# Tuning a nanobody against a DUF1488 protein

The target is a DUF1488 domain-containing protein from Aliarcobacter butzleri.

Target sequence: MLEIYLNLPSTIIGGYLVVYGHTTINSNDIKVSCQISQEFLEDISGGRTDYFQIFKDNCFSIEILAENKLSTNRDVDRSGELIKIKILAIDKNEFDSLC

Starting nanobody, numbered sequentially along its chain: QVQLQESGGGLVQAGGSLRLSCAASGSTGIIVLMDWDRQAPGKQRELVATINNDGLTEYADSVKGRFTISRDNAKNTVYLQMNSLKPEDTAVYYCNAIEIDDDADDDLYWGQGTQVTVSS

Folding the sequences together gives this model.
């Protein structure tokens, strides 16, 4: 099972909260960019816009959602050394099922 | 594209200090994250310290309280102050950086590394 830790500093750009982290693939530590749409964060929080705090409040469930996307190759770009994962507003139903 | 140049490595006795520098050039976006990783002989590369463009930091547990990362955004340069060095800190230290554009397209770049050797 792939485990993703979104424990590196984040930034807000392009309509996303972009949170960095890492995962282990074949005993290699691989850096991850988890790009969480602002709309997703607003939807799961009832309209809040303190995006980093919304992420921190939901970090475990968001990490599981990112792990599921990576393991099923949904909204993932693995073409470079940085694994990129997008979490979009349409992912709210899947997120809700994890809570 | 982004080019990273590390400097400041060397030989130091246990308990001593070193200061590493990593200068980034060639960026066309925002260098949102700059890290120091290290790799000792026969070991996997591990994250040591990271800093984003707002000054937020994270550290590996093994270096907390001894190492300090800092950043000069005007120079796109990151520093690693390494105090109370131990032989187990002996490794090649690599700078890396993540550049991101206004569409959240990001990329990771690596330096060539600088050797730190801590003698007992």
């Amino acid at each position: 099972m792939l485990e993703i830790y979104l424990n590196l500093p984040s930034t807000i750009i392009g309509g996303y909260l972009v949170v960095y982290g890492h995962t282990t693939i074949n005993s290699n530590d691989i850096k991850v960019s988890c790009q969480i749409s602002q709309e997703f964060l607003e939807d799961i929080s009832g309209g809040r816009t303190d995006y980093f705090q919304i992420f921190k409040d939901n970090c475990f469930s968001i990490e599981i959602l990112a792990e599921n996307k990576l393991s099923t190759n949904r909204d993932v770009d693995r073409s470079g050394e940085l694994i990129k994962i997008k979490i979009l507003a349409i992912d709210k139903n899947e997120f809700d099922s994890l809570c | 594209q982004v080019q990273l140049q590390e400097s400041g490595g060397g030989l130091v006795q246990a308990g001593g200090s070193l200061r590493l520098s990593c200068a980034a050039s060639g960026s066309t976006g925002i260098i949102v994250l700059m890290d120091w990783d290290r790799q000792a002989p026969g070991k996997q590369r591990e994250l040591v310290a990271t800093i984003n463009n707002d000054g937020l930091t994270e550290y590996a547990d093994s270096v907390k309280g001894r190492f300090t990362i800092s950043r000069d955004n005007a120079k796109n340069t990151v520093y690693l102050q390494m105090n109370s060095l131990k032989p187990e800190d002996t490794a090649v230290y690599y700078c890396n950086a993540i550049e991101i554009d206004d569409d959240a397209d990001d990329d990771l770049y690596w330096g060539q590394g600088t050797q730190v050797t801590v003698s007992s």

All structures and binding effects described here are computed, and none has been measured.

## CDR2 and the CDR3 loop

The binder's Glu58 in CDR2 rests against target Pro9, while its Asp101 in CDR3 only grazes target Ile13. After E58V and D101W, how well does the nanobody bind?

Better than before, the prediction says, and this variant becomes the current lead. Both new residues keep the old contacts, and binder Asp105 gains a salt bridge to target Lys84. Valine may suit the nonpolar proline ring better than glutamate does, but the two substitutions cannot be credited separately.

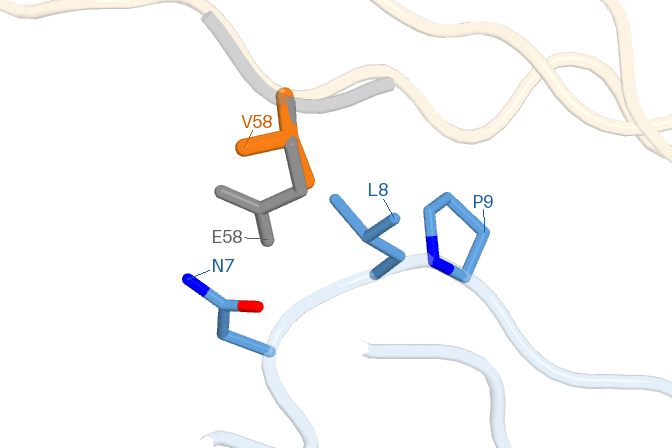
E58V beside target Asn7, Leu8 and Pro9, with the old side chain gray, the new one orange and target residues blue. Dashes in these pictures mark polar contacts in a single prediction; some don't hold up in repeat predictions, and the text doesn't count them.

Binder Ile31 has no stable contact. Binder Asp106 hydrogen-bonds to target Tyr20, Ser33 and Gln35, touches Leu82, and holds Lys84 through a salt bridge and a backbone hydrogen bond. How does I31L with D106E fare against the current lead?

It is predicted to fare about equally, so the lead stays. The longer Glu106 loses the salt bridge but keeps the hydrogen bonds, which may explain the tie.

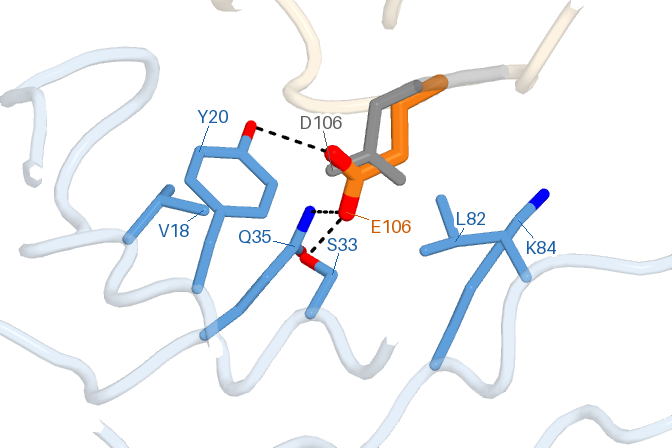
D106E among target Tyr20, Ser33, Gln35 and Lys84.

D35K, N52S and D106P replace that same aspartate along with binder Asp35, salt-bridged to target Lys31, and binder Asn52, which touches target Pro9 and hydrogen-bonds to the Ser10 backbone. Does the target get a stronger partner?

No, a far weaker one is predicted, with no reliable pose. Lysine may repel target Lys31, and proline lacks both a carboxylate and a backbone NH, but these explanations remain conjecture.

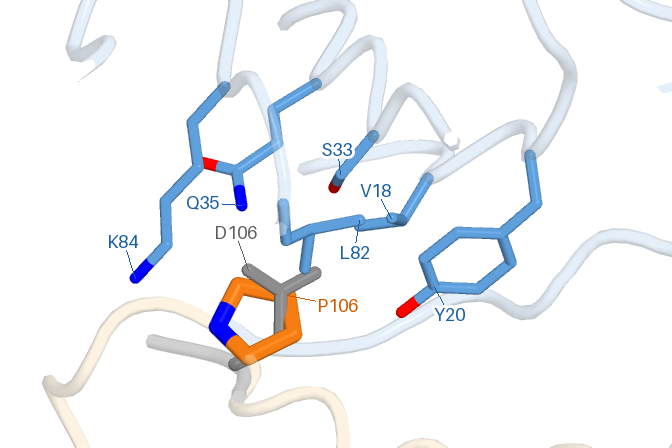
D106P, laid onto the earlier design's pose, near target Tyr20, Ser33, Gln35 and Lys84.

Binder Ile30 and Trp101 both brush target Ile13, and binder Ala104 lies against target Tyr16 while its backbone bonds to Gln35. Do I30K, W101D and A104G strengthen binding?

No, predicted binding gets much weaker. Lys30 and Asp101 hardly reach the target, and Gly104 keeps the backbone bond but loses Tyr16. Contacts with target Val18 and Lys31 also disappear, perhaps because glycine loosens CDR3.

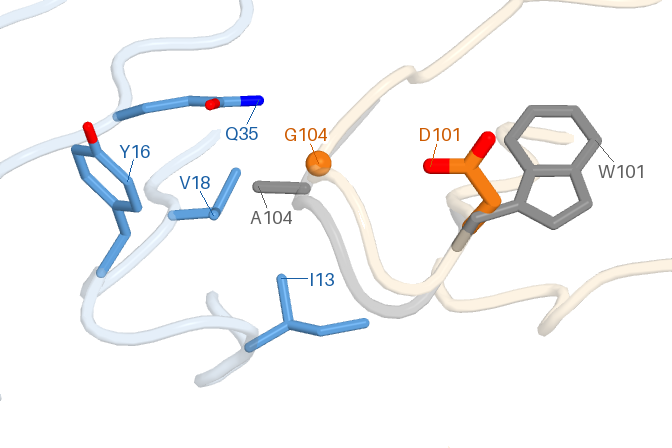
A104G and W101D near target Ile13, Tyr16, Val18 and Gln35.

N52Y, W101V and D106Y alter the binder's partners for target Ser10, Ile13 and the polar cluster around Ser33. Is this step beneficial, detrimental or neutral?

It is strongly detrimental in the model, and the pose shifts. Tyr52 meets target Leu8 and Pro9 but loses the Ser10 bond, Val101 has no lasting contact, and binder Leu33, Thr50 and Val58 leave Pro9. Tyr106 still bonds to target Ser33 but no longer to Tyr20 or Gln35, suggesting that a bulky ring cannot replace the carboxylate.

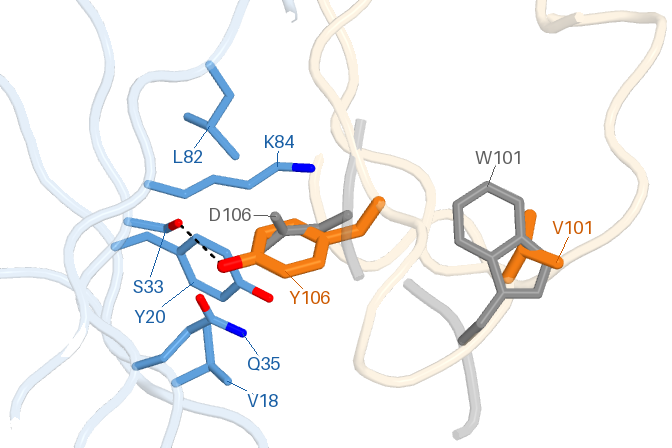
D106Y and W101V with target Val18, Tyr20, Ser33, Gln35 and Lys84.

Binder Leu56 touches target Pro9, binder Ala104 meets target Tyr16, and binder Asp106 occupies the polar cluster. How well does the nanobody bind after L56D, A104L and D106E?

It is expected to bind better, and all three substitutions join the current lead. Asp56 stays on Pro9, Glu106 keeps the hydrogen bonds, and Leu104 spreads across target Gly14, Tyr16 and Gln35. That broader packing is a plausible source of the gain, although no variant isolates it.

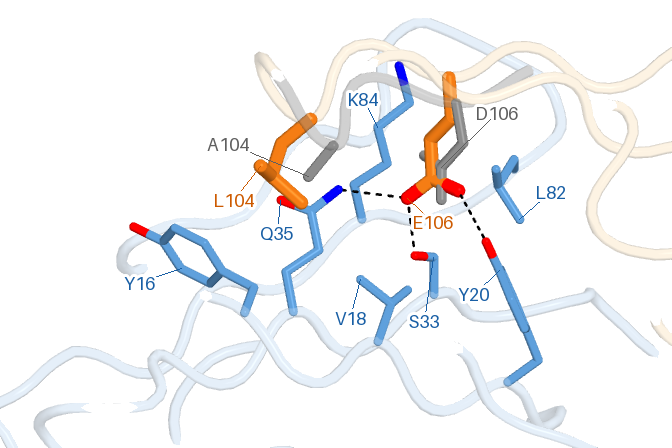
D106E and A104L against target Tyr16, Tyr20, Ser33, Gln35 and Lys84.

## Around target Pro9 and Tyr20

Binder Val32 contacts target Thr11 and Tyr20, binder Asn52 bonds to target Ser10, and binder Asp102 skims target Ile13 and Gly14. How does a variant with V32A, N52S and D102E compare?

It comes out about equal in the prediction and is not kept. Ala32 loses Thr11 and Ser52 loses the Ser10 bond, while Glu102 settles on Ile13 and bonds to the Gly14 backbone. The gains may offset the losses.

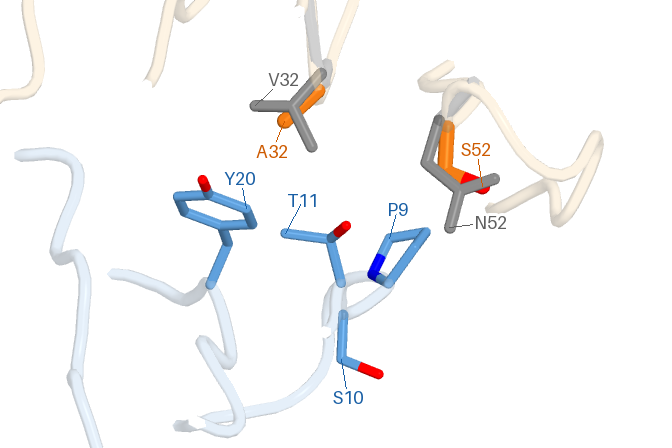
V32A and N52S beside target Pro9, Ser10, Thr11 and Tyr20.

Leu33 in the binder's CDR1 spans target Pro9 and Tyr20, and Leu108 in its CDR3 spans target Glu81 and Leu82. Do L33V and L108V make a stronger partner?

No, the modelled partner is weaker. Val33 keeps only Tyr20 and Val108 only Leu82, so valine seems too short to bridge either pair.

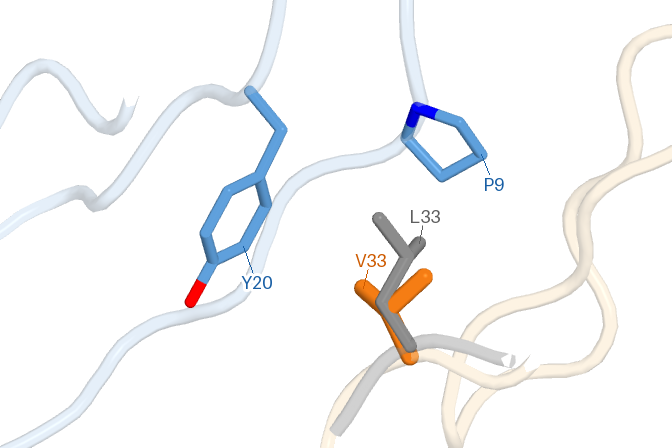
L33V beside target Pro9 and Tyr20.

## The patch around target Tyr16

Binder Leu104 covers target Gly14, Tyr16 and Gln35, while binder Asn52 holds target Pro9 and Ser10. Do N52Q and L104R tighten binding?

No, computed binding becomes far weaker. Gln52 preserves its contacts. Arg104 adds a hydrogen bond to Gln35, but it leaves Gly14 and brings a positive charge near target Lys86, where repulsion may outweigh the new bond.

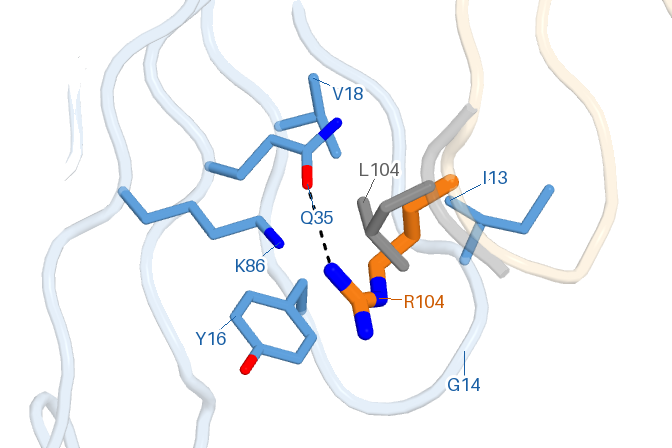
L104R among target Gly14, Tyr16, Gln35 and Lys86.

I30V and L104K change the binder's light touch on target Ile13 and its cover over the Tyr16 patch. Would you call the pair helpful, harmful or neutral?

The prediction is that it is very harmful. Val30 makes no stable contact, and Lys104 retains only the backbone bond to target Gln35. A flexible, charged side chain is probably a poor replacement for leucine's nonpolar surface.

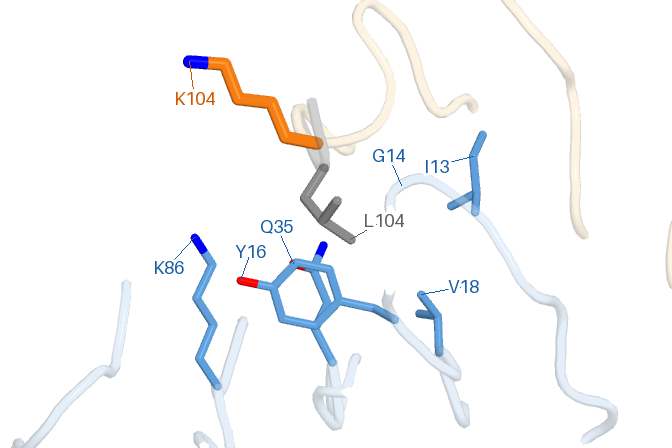
L104K among target Gly14, Tyr16, Gln35 and Lys86.

## CDR1 and the target's strands

Binder Leu33 and Asn52 share target Pro9 and also reach Tyr20 and Ser10 respectively, while binder Asp102 grazes target Ile13 and Gly14. After L33I, N52V and D102S, how well does the design bind?

Much less well, according to the model. Ser102 gains a firmer contact with Ile13, but Ile33 loses Pro9 and Val52 loses the Ser10 bond. Two side chains branched close to the backbone may fit this strand poorly.

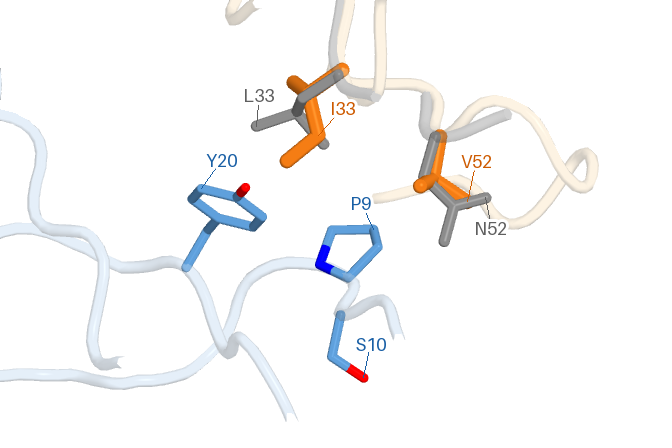
L33I and N52V near target Pro9, Ser10 and Tyr20.

L33K, D56E and D102Y replace two binder residues on target Pro9 and one at the edge of target Ile13. How does this variant fare?

Its predicted binding is about equal, and the current lead stays. Glu56 keeps Pro9, Tyr102 leans on Ile13, and Lys33 lies along target Leu8 and Tyr20, close to the like charge of Lys31. A new salt bridge from binder Asp37 to that target lysine may ease the repulsion.

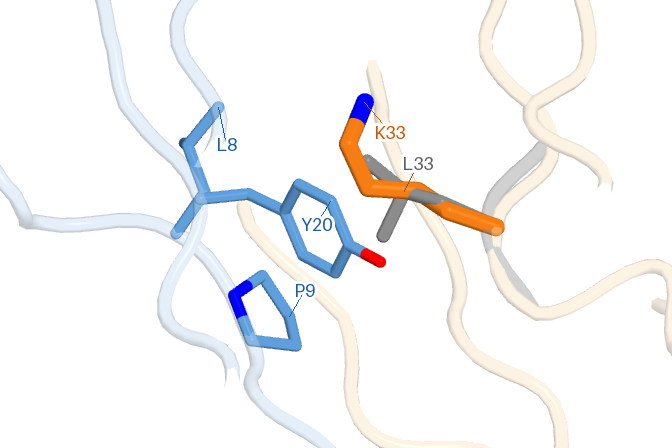
L33K beside target Leu8, Pro9 and Tyr20.

With binder Leu33 on target Pro9 and Tyr20, and binder Leu104 on the Tyr16 patch, would L33I and L104Y give a stronger partner?

No, a much weaker one is expected. Ile33 keeps both contacts this time, whereas Tyr104 lies on target Ile13 and Gly14 and stops packing against Tyr16 and Gln35. The ring may be too large for leucine's place, though Ile33 could share the blame.

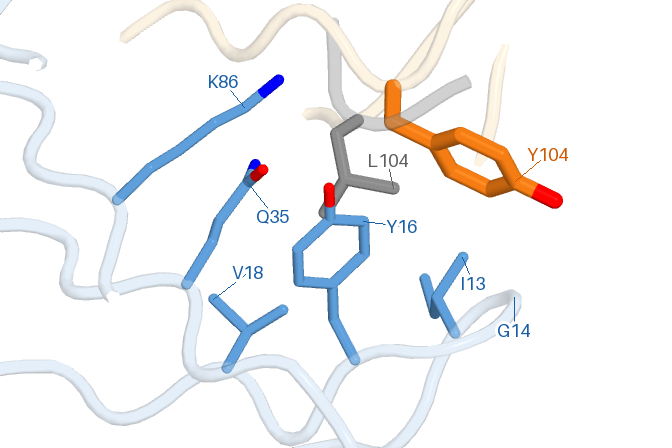
L104Y near target Ile13, Gly14, Tyr16 and Gln35.

## Around target Lys31 and Glu81

Binder Asp35 pairs with target Lys31, and binder Asp56 touches target Pro9. Do D35Y and D56W strengthen binding?

No, modelled binding stays about the same, and neither is kept. Tyr35 trades the salt bridge for packing, and hydrogen bonds to target Lys31 and Glu81 vanish elsewhere. Trp56 extends over target Pro9, Ser10 and Phe52, which may compensate.

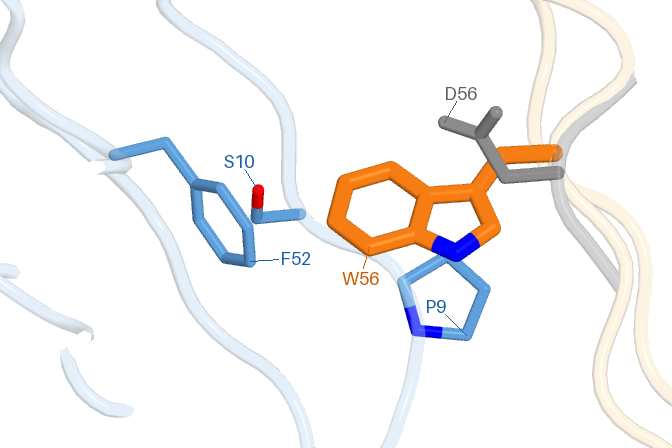
D56W with target Pro9, Ser10 and Phe52.

Binder Asp102 scarcely meets target Ile13 and Gly14, whereas binder Leu108 rests on target Glu81 and Leu82. Is D102N with L108A beneficial, detrimental or neutral?

It is predicted to be detrimental. Asn102 has no lasting contact, Ala108 loses Leu82, and binder Trp110 loses its bond to Glu81. Binder Asp107 gains bonds to this target loop, but they apparently cannot make up for the losses.

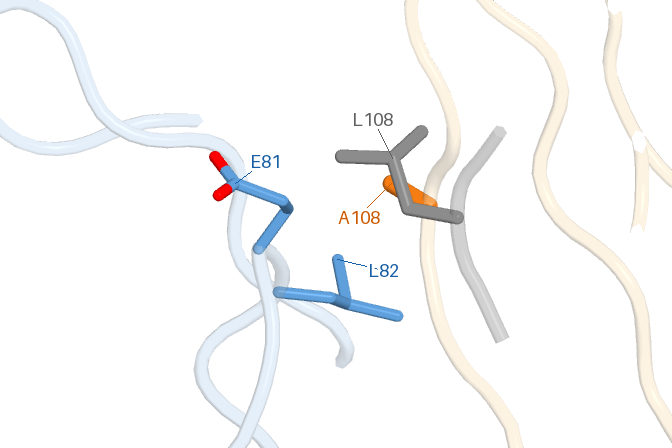
L108A beside target Glu81 and Leu82.

L33F replaces the binder's leucine on target Pro9 and Tyr20, and D35S replaces its charged partner for target Lys31. Does this raise, lower or preserve binding?

It lowers computed binding. Phe33 exchanges Pro9 for target Leu8, and Ser35 loses touch with the target, although binder Asp37 picks up Lys31. Similar changes appeared in steps that tied, so the contacts do not fully explain the drop.

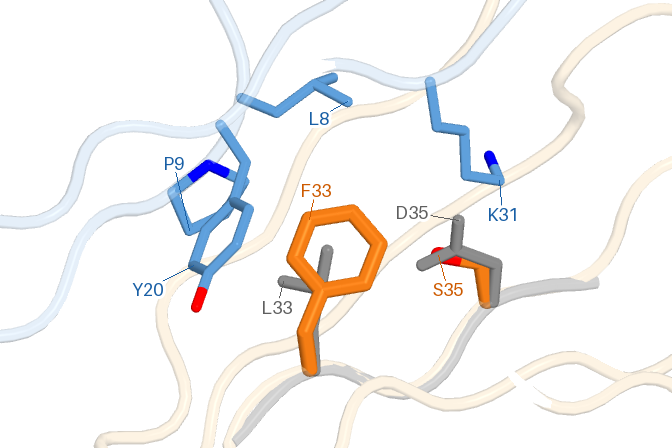
L33F and D35S near target Leu8, Pro9, Tyr20 and Lys31.

## The polar cluster and the edge at target Ile13

Binder Glu106 bonds to target Tyr20, Ser33 and Gln35, binder Leu33 spans target Pro9 and Tyr20, and binder Asp102 skims target Ile13. How well does the nanobody bind after L33D, D102Y and E106Y?

Far less well, the model suggests, and it finds no trustworthy pose. Tyr102 was tolerated earlier, so suspicion falls on putting a carboxylate at 33 and removing the one at 106.

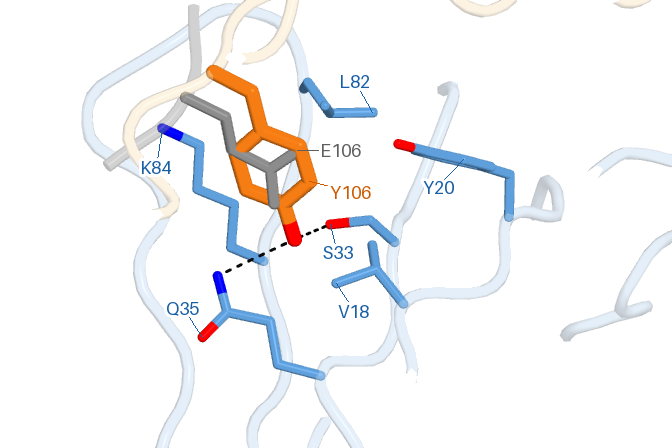
E106Y with target Tyr20, Ser33, Gln35 and Lys84.

Binder Asn52 bonds to the backbone of target Ser10, and binder Trp101 just brushes target Ile13. How does N52S with W101D compare with the current lead?

It fares worse in the prediction. Ser52 loses that bond, Asp101 makes no stable contact, and binder Leu104 slips off target Gly14. Ser52 appeared in an earlier tie, so tryptophan may matter more than its slight contact suggests, perhaps by shaping CDR3.

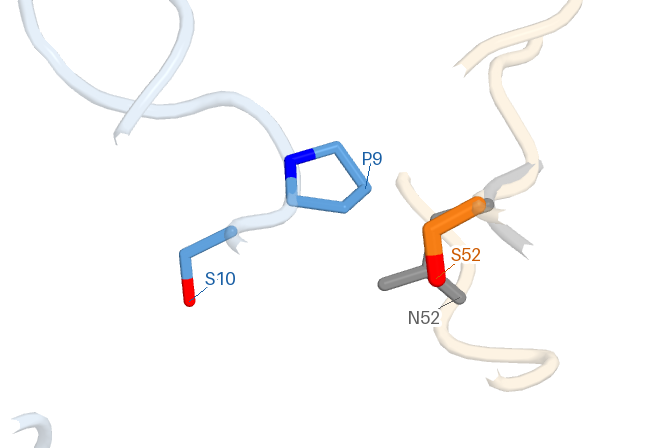
N52S beside target Pro9 and Ser10.

Binder Asp56 sits on target Pro9, and binder Glu106 fills the polar cluster. Do D56V and E106I offer the target a stronger partner?

No, the predicted partner is far weaker. Val56 keeps Pro9, and Ile106 touches target Tyr20, Leu82 and Lys84 but makes none of glutamate's hydrogen bonds. Nonpolar contact alone seems insufficient here.

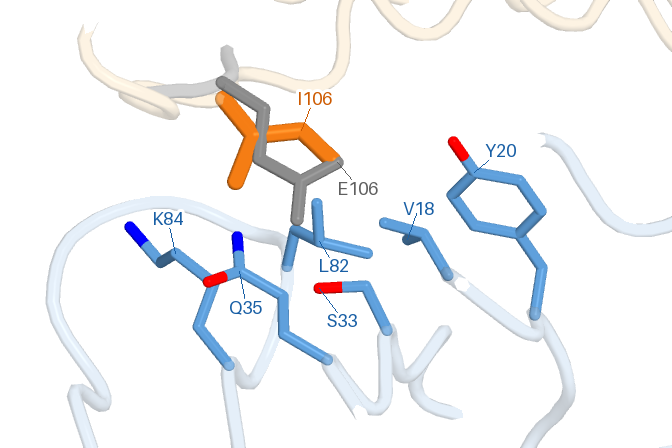
E106I among target Tyr20, Ser33, Gln35, Leu82 and Lys84.

## The whole interface

The best design carries L56D, E58V, D101W, A104L and D106E. It is predicted to bind far better than the starting nanobody, with a confidently modelled interface.

Final sequence: QVQLQESGGGLVQAGGSLRLSCAASGSTGIIVLMDWDRQAPGKQRELVATINNDGDTVYADSVKGRFTISRDNAKNTVYLQMNSLKPEDTAVYYCNAIEIWDDLDEDLYWGQGTQVTVSS

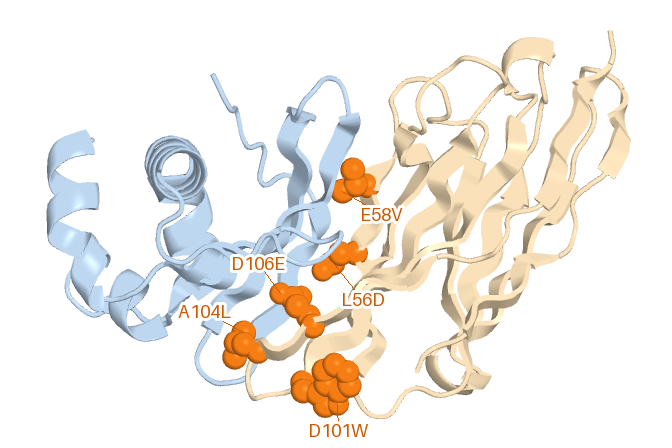
The final complex, with the target pale blue, the binder pale orange and side chains that differ from the start as orange spheres.

The predictions favor a binder anchored through CDR3, although every step combines substitutions, so each position's role is an inference. Binder position 106 does best with aspartate or glutamate, bonding to target Tyr20, Ser33 and Gln35. Position 104 favors leucine over target Gly14 and Tyr16, and position 108 favors leucine's reach across target Glu81 and Leu82. The binder's Ile98 and Ile100 add nonpolar contacts but are never varied.

Elsewhere on the binder, the predictions support keeping Leu33 and Val58 against target Pro9, Asn52 on the target's Ser10 backbone, Asp35 beside target Lys31, and Trp101 in the loop. Binder positions 56 and 102 accept quite different side chains. The substitutions to avoid most are those that accompany large predicted losses at the CDR3 anchors: proline, tyrosine or isoleucine at 106, and glycine, tyrosine or a positive charge at 104.